# Substitutions in an antibody Fv against a Paenibacillus carrier domain-containing protein

The target is a carrier domain-containing protein from Paenibacillus.

Target sequence (residues named without a prefix): MNREEIERKVTAIVAQLLGTPDVERSVRLLGPQGVLDSVTVVRLIVWLEQEFQTTFDEEDLLIESLSSVDHIVRFIEERVSLPHGADSGRNN

Starting Fv (heavy chain H: and light chain L:, each numbered sequentially): VH: EVKLVESGGGLVKPGGSLKLSCTASGIILSDYEISWVRQIPEKRLEWVASILTIDVTYYPDSVKGRFTISRDNVRNILYLQMSSLRSEDTALYYCARLGSEDYWGQGTLVTVSS VL: DIVMTQAAFSNPVTLGTSASISCRSTKSLQLGEGYAALYWYLQKPGQSPQLLIYQFSNRFSGVPDRFSSSGSGTDFTLRISRVEAEDVGVYYCAQDLTPLWTFGGGTKLEIK

Co-folded model of the target and the binder:
């Protein structure tokens, strides 16, 4: 899965959860000034895990990796580029 | 008033193709996740496709690779392109806005039979 | 895939008394305390499905307060107090924990 496809899917998921088609890539999603409430953050995590076949641990959730669409895309790109068997075009 | 009207159902042979349409008024389809849900008469509901606001699509394994959901944002029409149809695809097909909203059409019947 | 399981029939109830409809999922639907990715729909004879409860406990607009939801995790119950004749139909639970919706098999409400 290339970066452009990751960006498109992450943007679609966040847009769905915010209820608007217009999502700024740098808007803060988490924290007191973030646009997502705690229930919606849980939904975001579950949808990202399902979409990209990965899991987020507690330390992942405590860092800036999920603070915006741009950060999420970067974080996922790094995780998806690691070897996971036959799930990408990299290893077979 | 929100109104969803499905069309394009009919009789088709196994292996055939059919394109369903859902015409919407009172709601802008591009602003929401919209879905197709099917029901074998007097039996369970089965979700078969969703399209998100930026044309990211989801399908269950039972139809993945055979069904394609799409929409025409200018005409405000949702589509379901079905191919490689099987007898188990026989059902009443609903266009629906699921979740915290409650919009359903009346359904269009697809019959897959020799 | 998250499987949603319901019994095909409720225990028969007398009009004016309470009914309960159970739903189990193969995976926890919990989103937080008091929140879950669980939905209840009613399909009356000859009609399209209609939403009763969304995200576990929120009654959809126009749904009477005699409909309520309880449970958590993988086990959920729709309770109907003071059952009326117009409540006859099939009740479906559904989940959207992931973007891949699944519905239960439906439970037909039976009245004595």
């Amino acid at each position: 899965m290339n970066r452009e496809e990751i960006e498109r899917k992450v943007t679609a998921i966040v847009a769905q959860l915010l209820g608007t088609p217009d999502v700024e890539r740098s808007v803060r999603l988490l924290g007191p000034q973030g646009v997502l409430d705690s229930v919606t953050v849980v939904r975001l995590i579950v949808w990202l895990e399902q979409e990209f076949q990965t899991t987020f641990d507690e330390e992942d959730l405590l860092i800036e990796s999920l603070s915006s669409v741009d950060h999420i895309v970067r974080f996922i790109e790094e995780r998806v580029s690691l070897p996971h068997g036959a799930d990408s075009g990299r290893n077979n | 008033e929100v109104k969803l009207v499905e069309s394009g159902g009919g009789l088709v042979k196994p292996g055939g193709s059919l394109k369903l349409s859902c015409t919407a008024s009172g709601i802008i389809l591009s602003d929401y996740e919209i879905s197709w849900v099917r029901q074998i008469p007097e039996k369970r509901l089965e979700w078969v496709a969703s399209i998100l606001t930026i044309d990211v699509t989801y399908y269950p394994d039972s139809v993945k690779g055979r069904f394609t959901i799409s929409r025409d944002n200018v005409r405000n029409i949702l589509y379901l392109q079905m191919s490689s149809l099987r007898s188990e695809d026989t059902a009443l097909y609903y266009c629906a806005r699921l979740g915290s909203e409650d919009y359903w059409g009346q359904g269009t019947l697809v019959t897959v039979s020799s | 895939d998250i499987v949603m399981t319901q019994a095909a029939f409720s225990n028969p109830v007398t009009l004016g008394t309470s009914a309960s409809i159970s739903c189990r999922s193969t995976k926890s639907l919990q989103l937080g305390e008091g929140y879950a990715a669980l939905y209840w729909y009613l399909q009356k004879p000859g009609q399209s499905p209609q939403l009763l409860i969304y995200q576990f406990s929120n009654r959809f607009s126009g749904v009477p307060d005699r409909f309520s939801s309880s449970g958590s995790g993988t086990d959920f119950t729709l309770r109907i107090s003071r059952v009326e004749a117009e409540d006859v139909g099939v009740y479906y639970c559904a989940q959207d924990l992931t973007p891949l919706w699944t519905f239960g098999g439906g439970t037909k409400l039976e009245i004595k």

All structures and outcomes here express how a structure prediction model sees the interface, and none comes from an experiment.

## Design 1: H:Y32N

H:Y32N leaves the ranking essentially unchanged. Neither tyrosine nor the smaller asparagine at this CDR-H1 position holds a contact with the target, so there is apparently little to gain or lose. H:Val56 slips away from Lys9, and the starting Fv remains the running best.

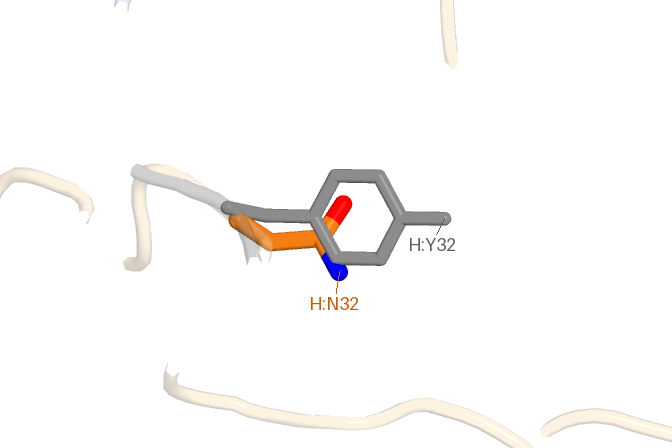
H:Y32N, with the old side chain gray and the new one orange; target residues, blue in other close-ups, are too distant to appear. In every panel, a dashed line is a polar contact in that particular model; the description keeps to bonds found in a majority of the models.

## Design 2: H:Y32T, H:E33S, L:Y35D

With H:Y32T, H:E33S and L:Y35D, predicted binding is about the same, and nothing is carried forward. H:Thr32 stays off the target. H:Ser33 keeps the glutamate's hydrogen bond to Gln16 but loses its packing there, while L:Asp35 in CDR-L1 rests on Val39 as the tyrosine does.

Nearby changes may cancel out. H:Asp31 replaces H:Thr53 against Pro21 and H:Ile54 gains a backbone hydrogen bond to Arg8, but H:Val56 leaves Arg8 and L:Leu31 leaves Val42.

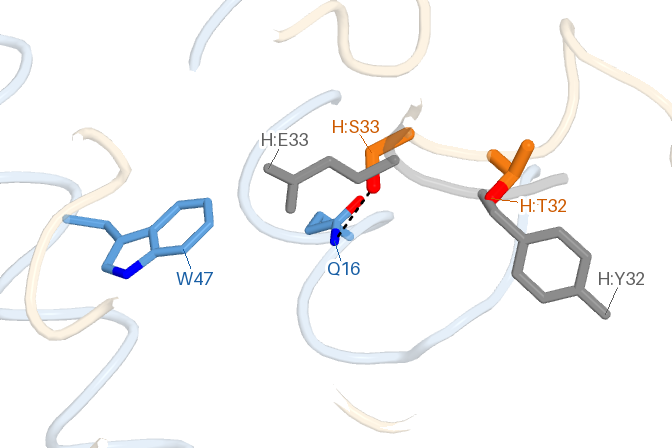
H:E33S and H:Y32T with target residues Gln16 and Trp47.

## Design 3: H:V56F, H:Y58M, L:P99K

The combination of H:V56F, H:Y58M and L:P99K ranks worse and is dropped. In the running best, CDR-H2 places H:Val56 against Arg8, Lys9 and Ala12, while H:Tyr58 packs against and hydrogen bonds to Glu51. L:Pro99 in CDR-L3 lies on Trp47 and Gln50.

The model cannot place this variant reliably, so explanations are tentative. Phenylalanine may crowd the helix, methionine lacks the hydroxyl for Glu51, and losing proline may loosen the loop.

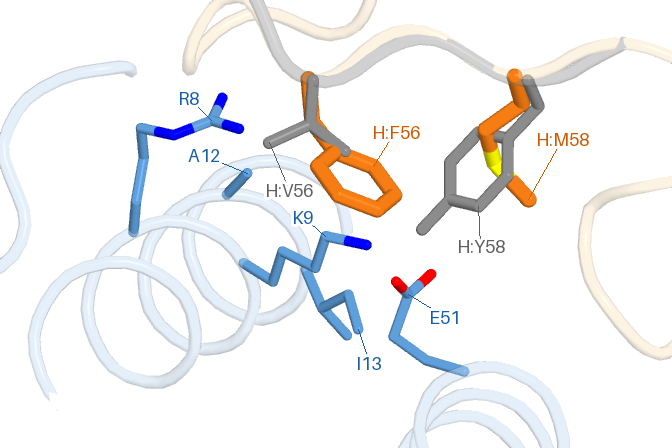
H:V56F and H:Y58M laid onto the earlier design's pose, beside target Arg8, Lys9, Ala12, Ile13 and Glu51.

## Design 4: H:E33L, L:L31I, L:Y35Q

H:E33L, L:L31I and L:Y35Q together rank level with the running best, which stays. H:Leu33 packs against Gln16 and Trp47 and hydrogen bonds to Gln16 through its backbone, so a charge here seems dispensable. In CDR-L1, L:Ile31 covers Val39, Val42 and Arg43 just as leucine does, and L:Gln35 still meets Val39.

New contacts, including a salt bridge from H:Asp55 to Arg8, may be offset by H:Thr53 leaving Pro21 and H:Ile54 leaving Thr11 and Ala12.

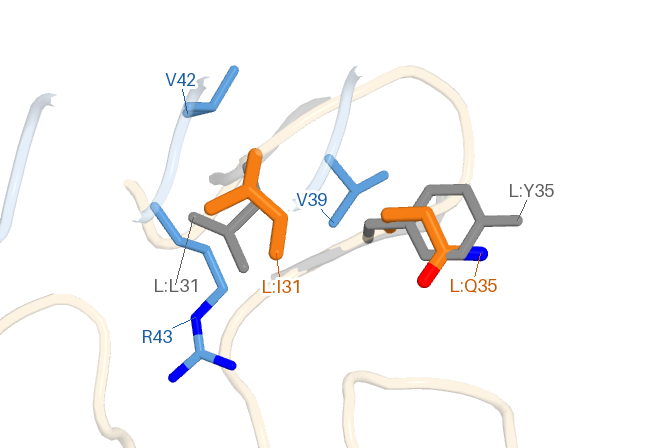
L:L31I and L:Y35Q with target Val39, Val42 and Arg43.

## Design 5: H:L52V, L:Y39D, L:L97N

An Fv carrying H:L52V, L:Y39D and L:L97N is less likely to bind, by the model, and is set aside. Beforehand, H:Leu52 covers Ala12 and Gln16, L:Tyr39 grazes Arg43, and L:Leu97 sits on Val46 with a backbone hydrogen bond to Trp47. No dependable pose emerges afterward. Shortening one leucine and making the other polar plausibly weakens nonpolar packing, though the new aspartate could also contribute.

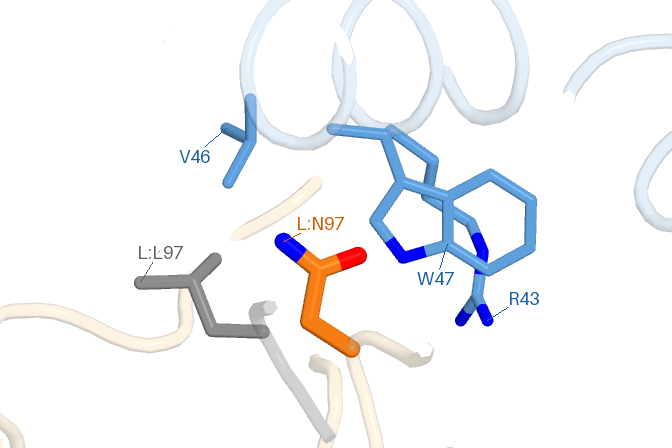
L:L97N with target Arg43, Val46 and Trp47.

## Design 6: H:Y58R, L:Y35R

Pairing H:Y58R with L:Y35R is expected to hurt, so both tyrosines stay. They contact Glu51 and Val39, respectively, and the variant's placement is too uncertain to show what replaces those contacts. Arginine might seem a natural partner for Glu51, but it gives up a rigid ring for a flexible chain. The light-chain arginine may also bring unwelcome positive charge near Arg43.

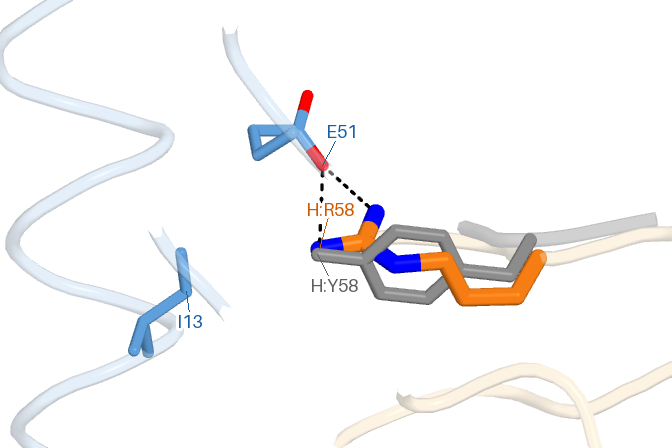
H:Y58R with target Ile13 and Glu51.

## Design 7: H:T53S, H:R97H

After H:T53S and H:R97H, predicted binding is weaker, and neither is kept. H:Thr53 packs against Pro21 in the running best, while H:Arg97 in CDR-H3 only brushes Gln16. These modest contacts do not readily explain why the model no longer settles on a pose. The threonine methyl may matter, or the arginine may support the antibody's own loops.

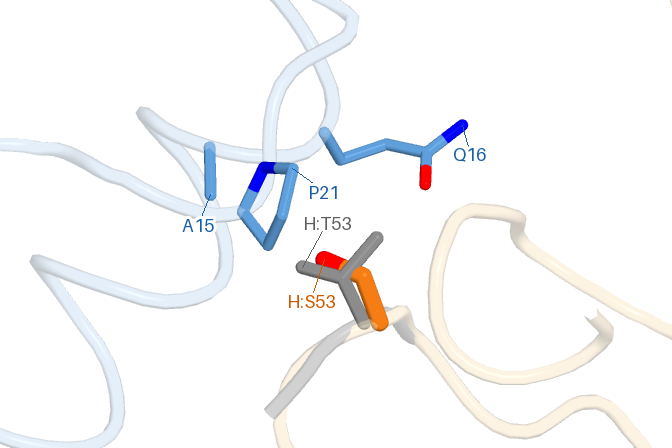
H:T53S with target Ala15, Gln16 and Pro21.

## Design 8: H:I54Y

H:I54Y ranks far better and becomes the running best. Isoleucine at this CDR-H2 position touches Thr11 and Ala12. Tyrosine keeps both, adds packing against Arg8 and makes a backbone hydrogen bond to it, while H:Asp31 comes onto Pro21.

That backbone bond and the Pro21 contact also appear in design 2 without a net benefit. The likelier source of the gain is therefore the broad aromatic ring, which can cover more of the helix, including the aliphatic stem of Arg8.

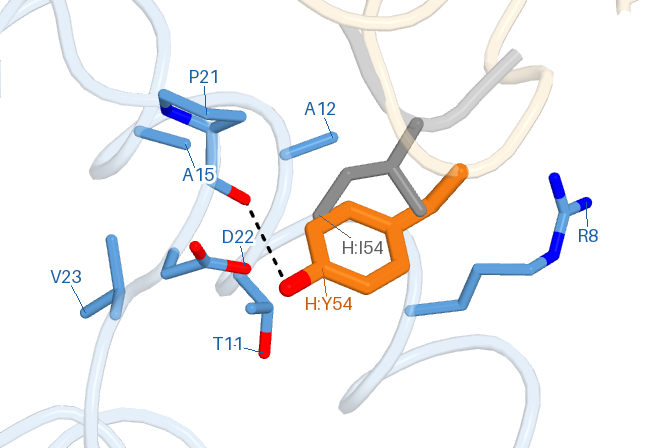
H:I54Y with target Arg8, Thr11, Ala12, Ala15, Pro21, Asp22 and Val23.

## Design 9: L:Y35D, L:D96Q

Adding L:Y35D and L:D96Q improves the modelled interface, and both join H:I54Y in the running best. L:Asp35 preserves the Val39 contact. In CDR-L3, the salt bridge from L:Asp96 to Arg43 gives way to side-chain and backbone hydrogen bonds from L:Gln96, which also reaches Trp47. L:Tyr39 and L:Gln55 now hydrogen bond to Arg43 as well.

A polar network with added packing seems to suit this site better than the salt bridge. L:Asp35 may help by keeping negative charge nearby, so the credit belongs to the pair.

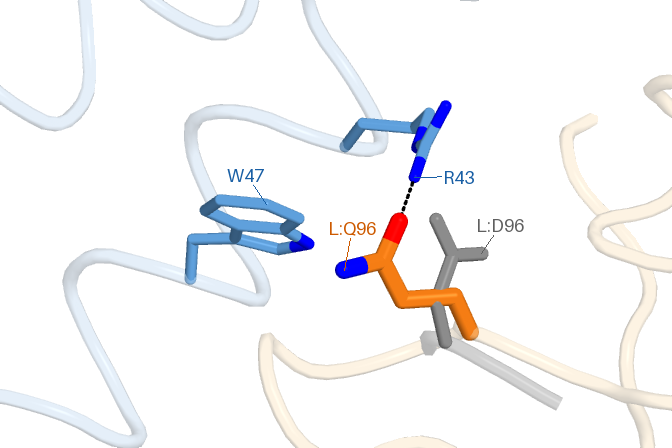
L:D96Q with target Arg43 and Trp47.

## Design 10: H:Y32N

On this background, H:Y32N makes no appreciable difference to the ranking and is not retained. Like the tyrosine, the asparagine finds no lasting partner. H:Tyr54 gains a hydrogen bond to Asp22, which apparently adds little by itself.

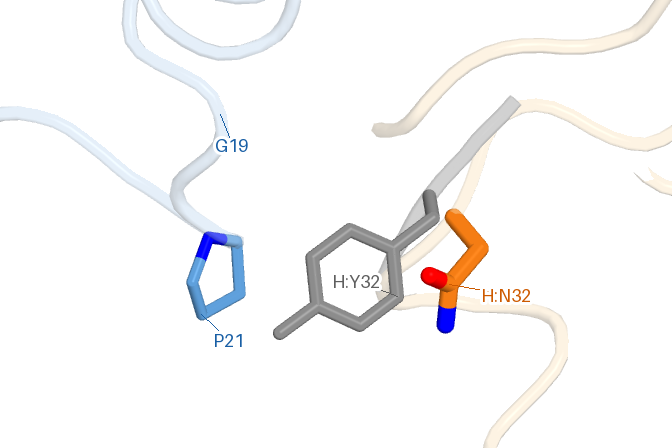
H:Y32N with target Gly19 and Pro21.

## Design 11: L:Q96D, L:P99I

With L:Q96D and L:P99I, the modelled interface deteriorates, and the running best stands. Aspartate restores the salt bridge to Arg43 but gives up glutamine's hydrogen bonding and Trp47 packing. L:Ile99 touches Trp47 as proline does, and H:Leu52 loses Gln16. The result fits a preference for L:Gln96, although removing proline's backbone constraint could also be responsible.

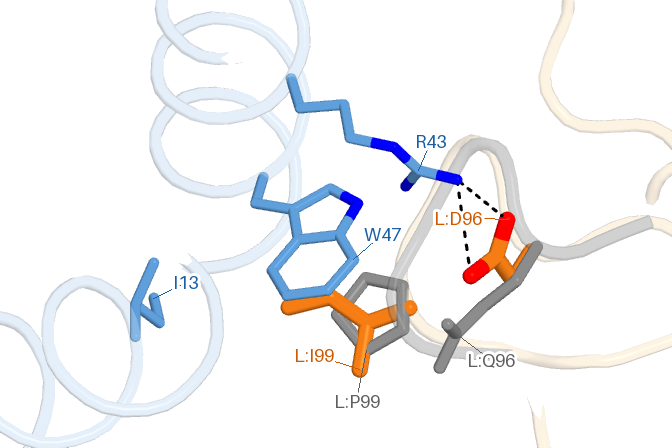
L:Q96D and L:P99I with target Ile13, Arg43 and Trp47.

## Design 12: H:Y32A, L:Y39Q, L:P99R

H:Y32A, L:Y39Q and L:P99R together rank worse and are discarded. H:Ala32 only skims Gln16, and L:Gln39 loses the tyrosine's hydrogen bond to Arg43. L:Arg99 keeps the Trp47 contact and adds a backbone hydrogen bond to Gln50, yet H:Glu33 and H:Leu52 both lose contacts with Gln16. A change in CDR-L3 shape might disturb how the heavy chain sits, but no substitution is isolated here.

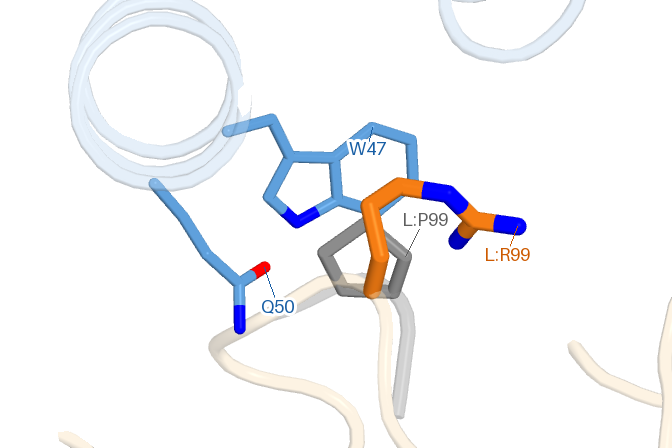
L:P99R with target Trp47 and Gln50.

## Design 13: H:V56L, L:L97T

H:V56L with L:L97T leaves predicted binding about where it is, so the running best is unchanged. The longer H:Leu56 reaches Ile13 in addition to Lys9 and Ala12. L:Thr97 keeps the backbone hydrogen bond to Trp47 but no longer covers Val46. Hydrogen bonding around Arg43 thins and H:Leu52 leaves Ala12, so a gain on one helix may be masking losses elsewhere.

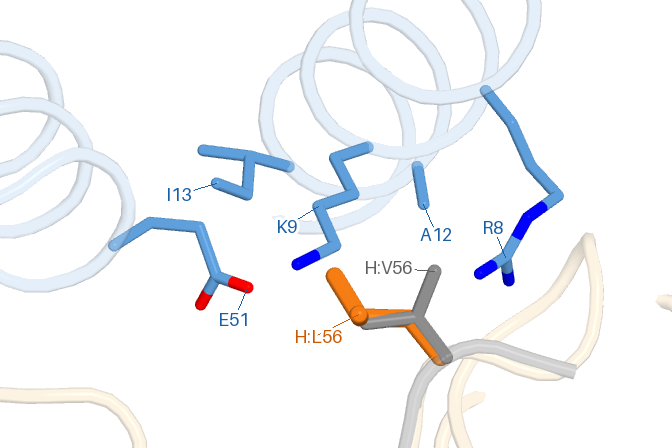
H:V56L with target Arg8, Lys9, Ala12, Ile13 and Glu51.

## Design 14: H:D31G, H:Y32N, L:L97F

Combining H:D31G, H:Y32N and L:L97F gives stronger predicted binding, and all three enter the running best. H:Gly31 largely relinquishes Pro21, but H:Asn32 now packs against Gly19 and hydrogen bonds to the Thr20 backbone. H:Thr53 gains Ala12 packing and a hydrogen bond to the Pro21 backbone, and H:Tyr54 bonds to Asp22. H:Glu33 is left holding Gln16 only through its backbone. L:Phe97 preserves leucine's contacts with Val46 and Trp47.

H:Y32N alone is neutral in designs 1 and 10, so the flexible glycine may be what lets it reach the target loop. The larger nonpolar surface of phenylalanine could contribute too.

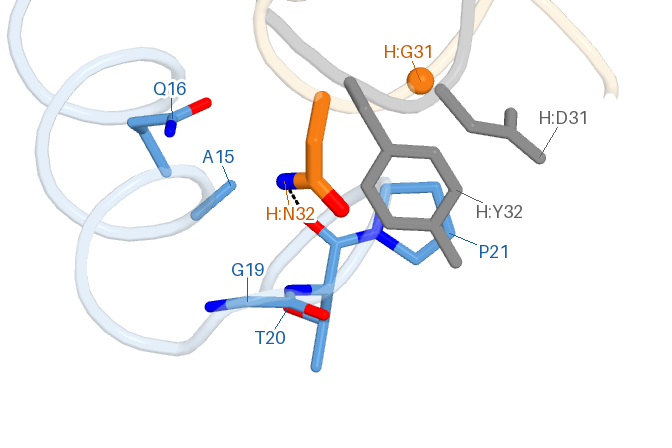
H:Y32N and H:D31G with target Ala15, Gln16, Gly19, Thr20 and Pro21.

## Design 15: L:Y39E

L:Y39E is expected neither to help nor to hurt, and is not adopted. Despite its complementary charge, glutamate forms no stable contact with Arg43. The tyrosine's hydrogen bond disappears, as do those from L:Gln55 and the L:Gln96 backbone. The unchanged ranking suggests that this part of the Arg43 network is dispensable.

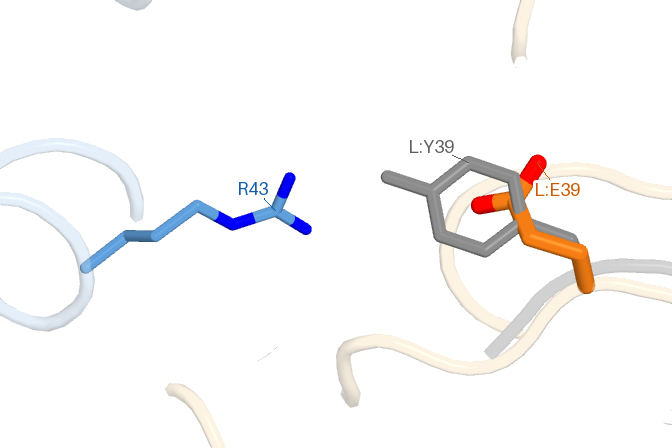
L:Y39E with target Arg43.

## What this target wants from a binder

The overall best is design 14, which ranks far better than the starting Fv and has a confidently predicted interface. It carries H:D31G, H:Y32N, H:I54Y, L:Y35D, L:D96Q and L:L97F.

Final sequence: VH: EVKLVESGGGLVKPGGSLKLSCTASGIILSGNEISWVRQIPEKRLEWVASILTYDVTYYPDSVKGRFTISRDNVRNILYLQMSSLRSEDTALYYCARLGSEDYWGQGTLVTVSS VL: DIVMTQAAFSNPVTLGTSASISCRSTKSLQLGEGDAALYWYLQKPGQSPQLLIYQFSNRFSGVPDRFSSSGSGTDFTLRISRVEAEDVGVYYCAQQFTPLWTFGGGTKLEIK

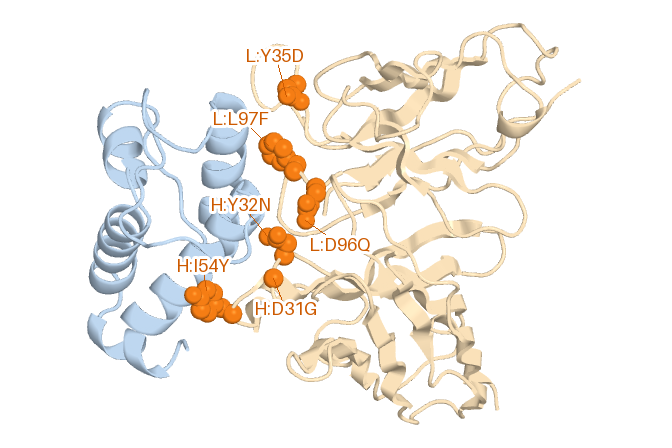
The final complex, with the target pale blue, the binder pale orange and side chains that differ from the start as orange spheres.

The clearest preference in the predictions is for tyrosine at H:54, lying over Arg8, Thr11 and Ala12. Around it, they favor aliphatic side chains at H:52 and H:56, threonine at H:53, and H:Tyr58 against Glu51. H:Gly31 with H:Asn32 appears to suit the Gly19 to Pro21 loop, although that evidence comes bundled with L:Phe97.

On the helix running from Val39 to Glu51, the predictions favor an aliphatic residue at L:31, and L:Gln96 against Arg43 and Trp47 in company with L:Asp35. They also favor a large nonpolar residue at L:97 over Val46, and proline at L:99 against Trp47. Position H:33 is comparatively tolerant.

They argue against replacing H:Tyr58 or L:Pro99, shortening H:Leu52, putting phenylalanine at H:56, or changing H:Thr53 together with H:Arg97, though each warning rests on combined substitutions. Every design that introduces lysine or arginine ranks worse, and simply placing an opposite charge near Arg43 or Glu51 brings no predicted gain. Overall, the model favors close packing on both helices, supported by hydrogen bonds from neutral side chains and backbone.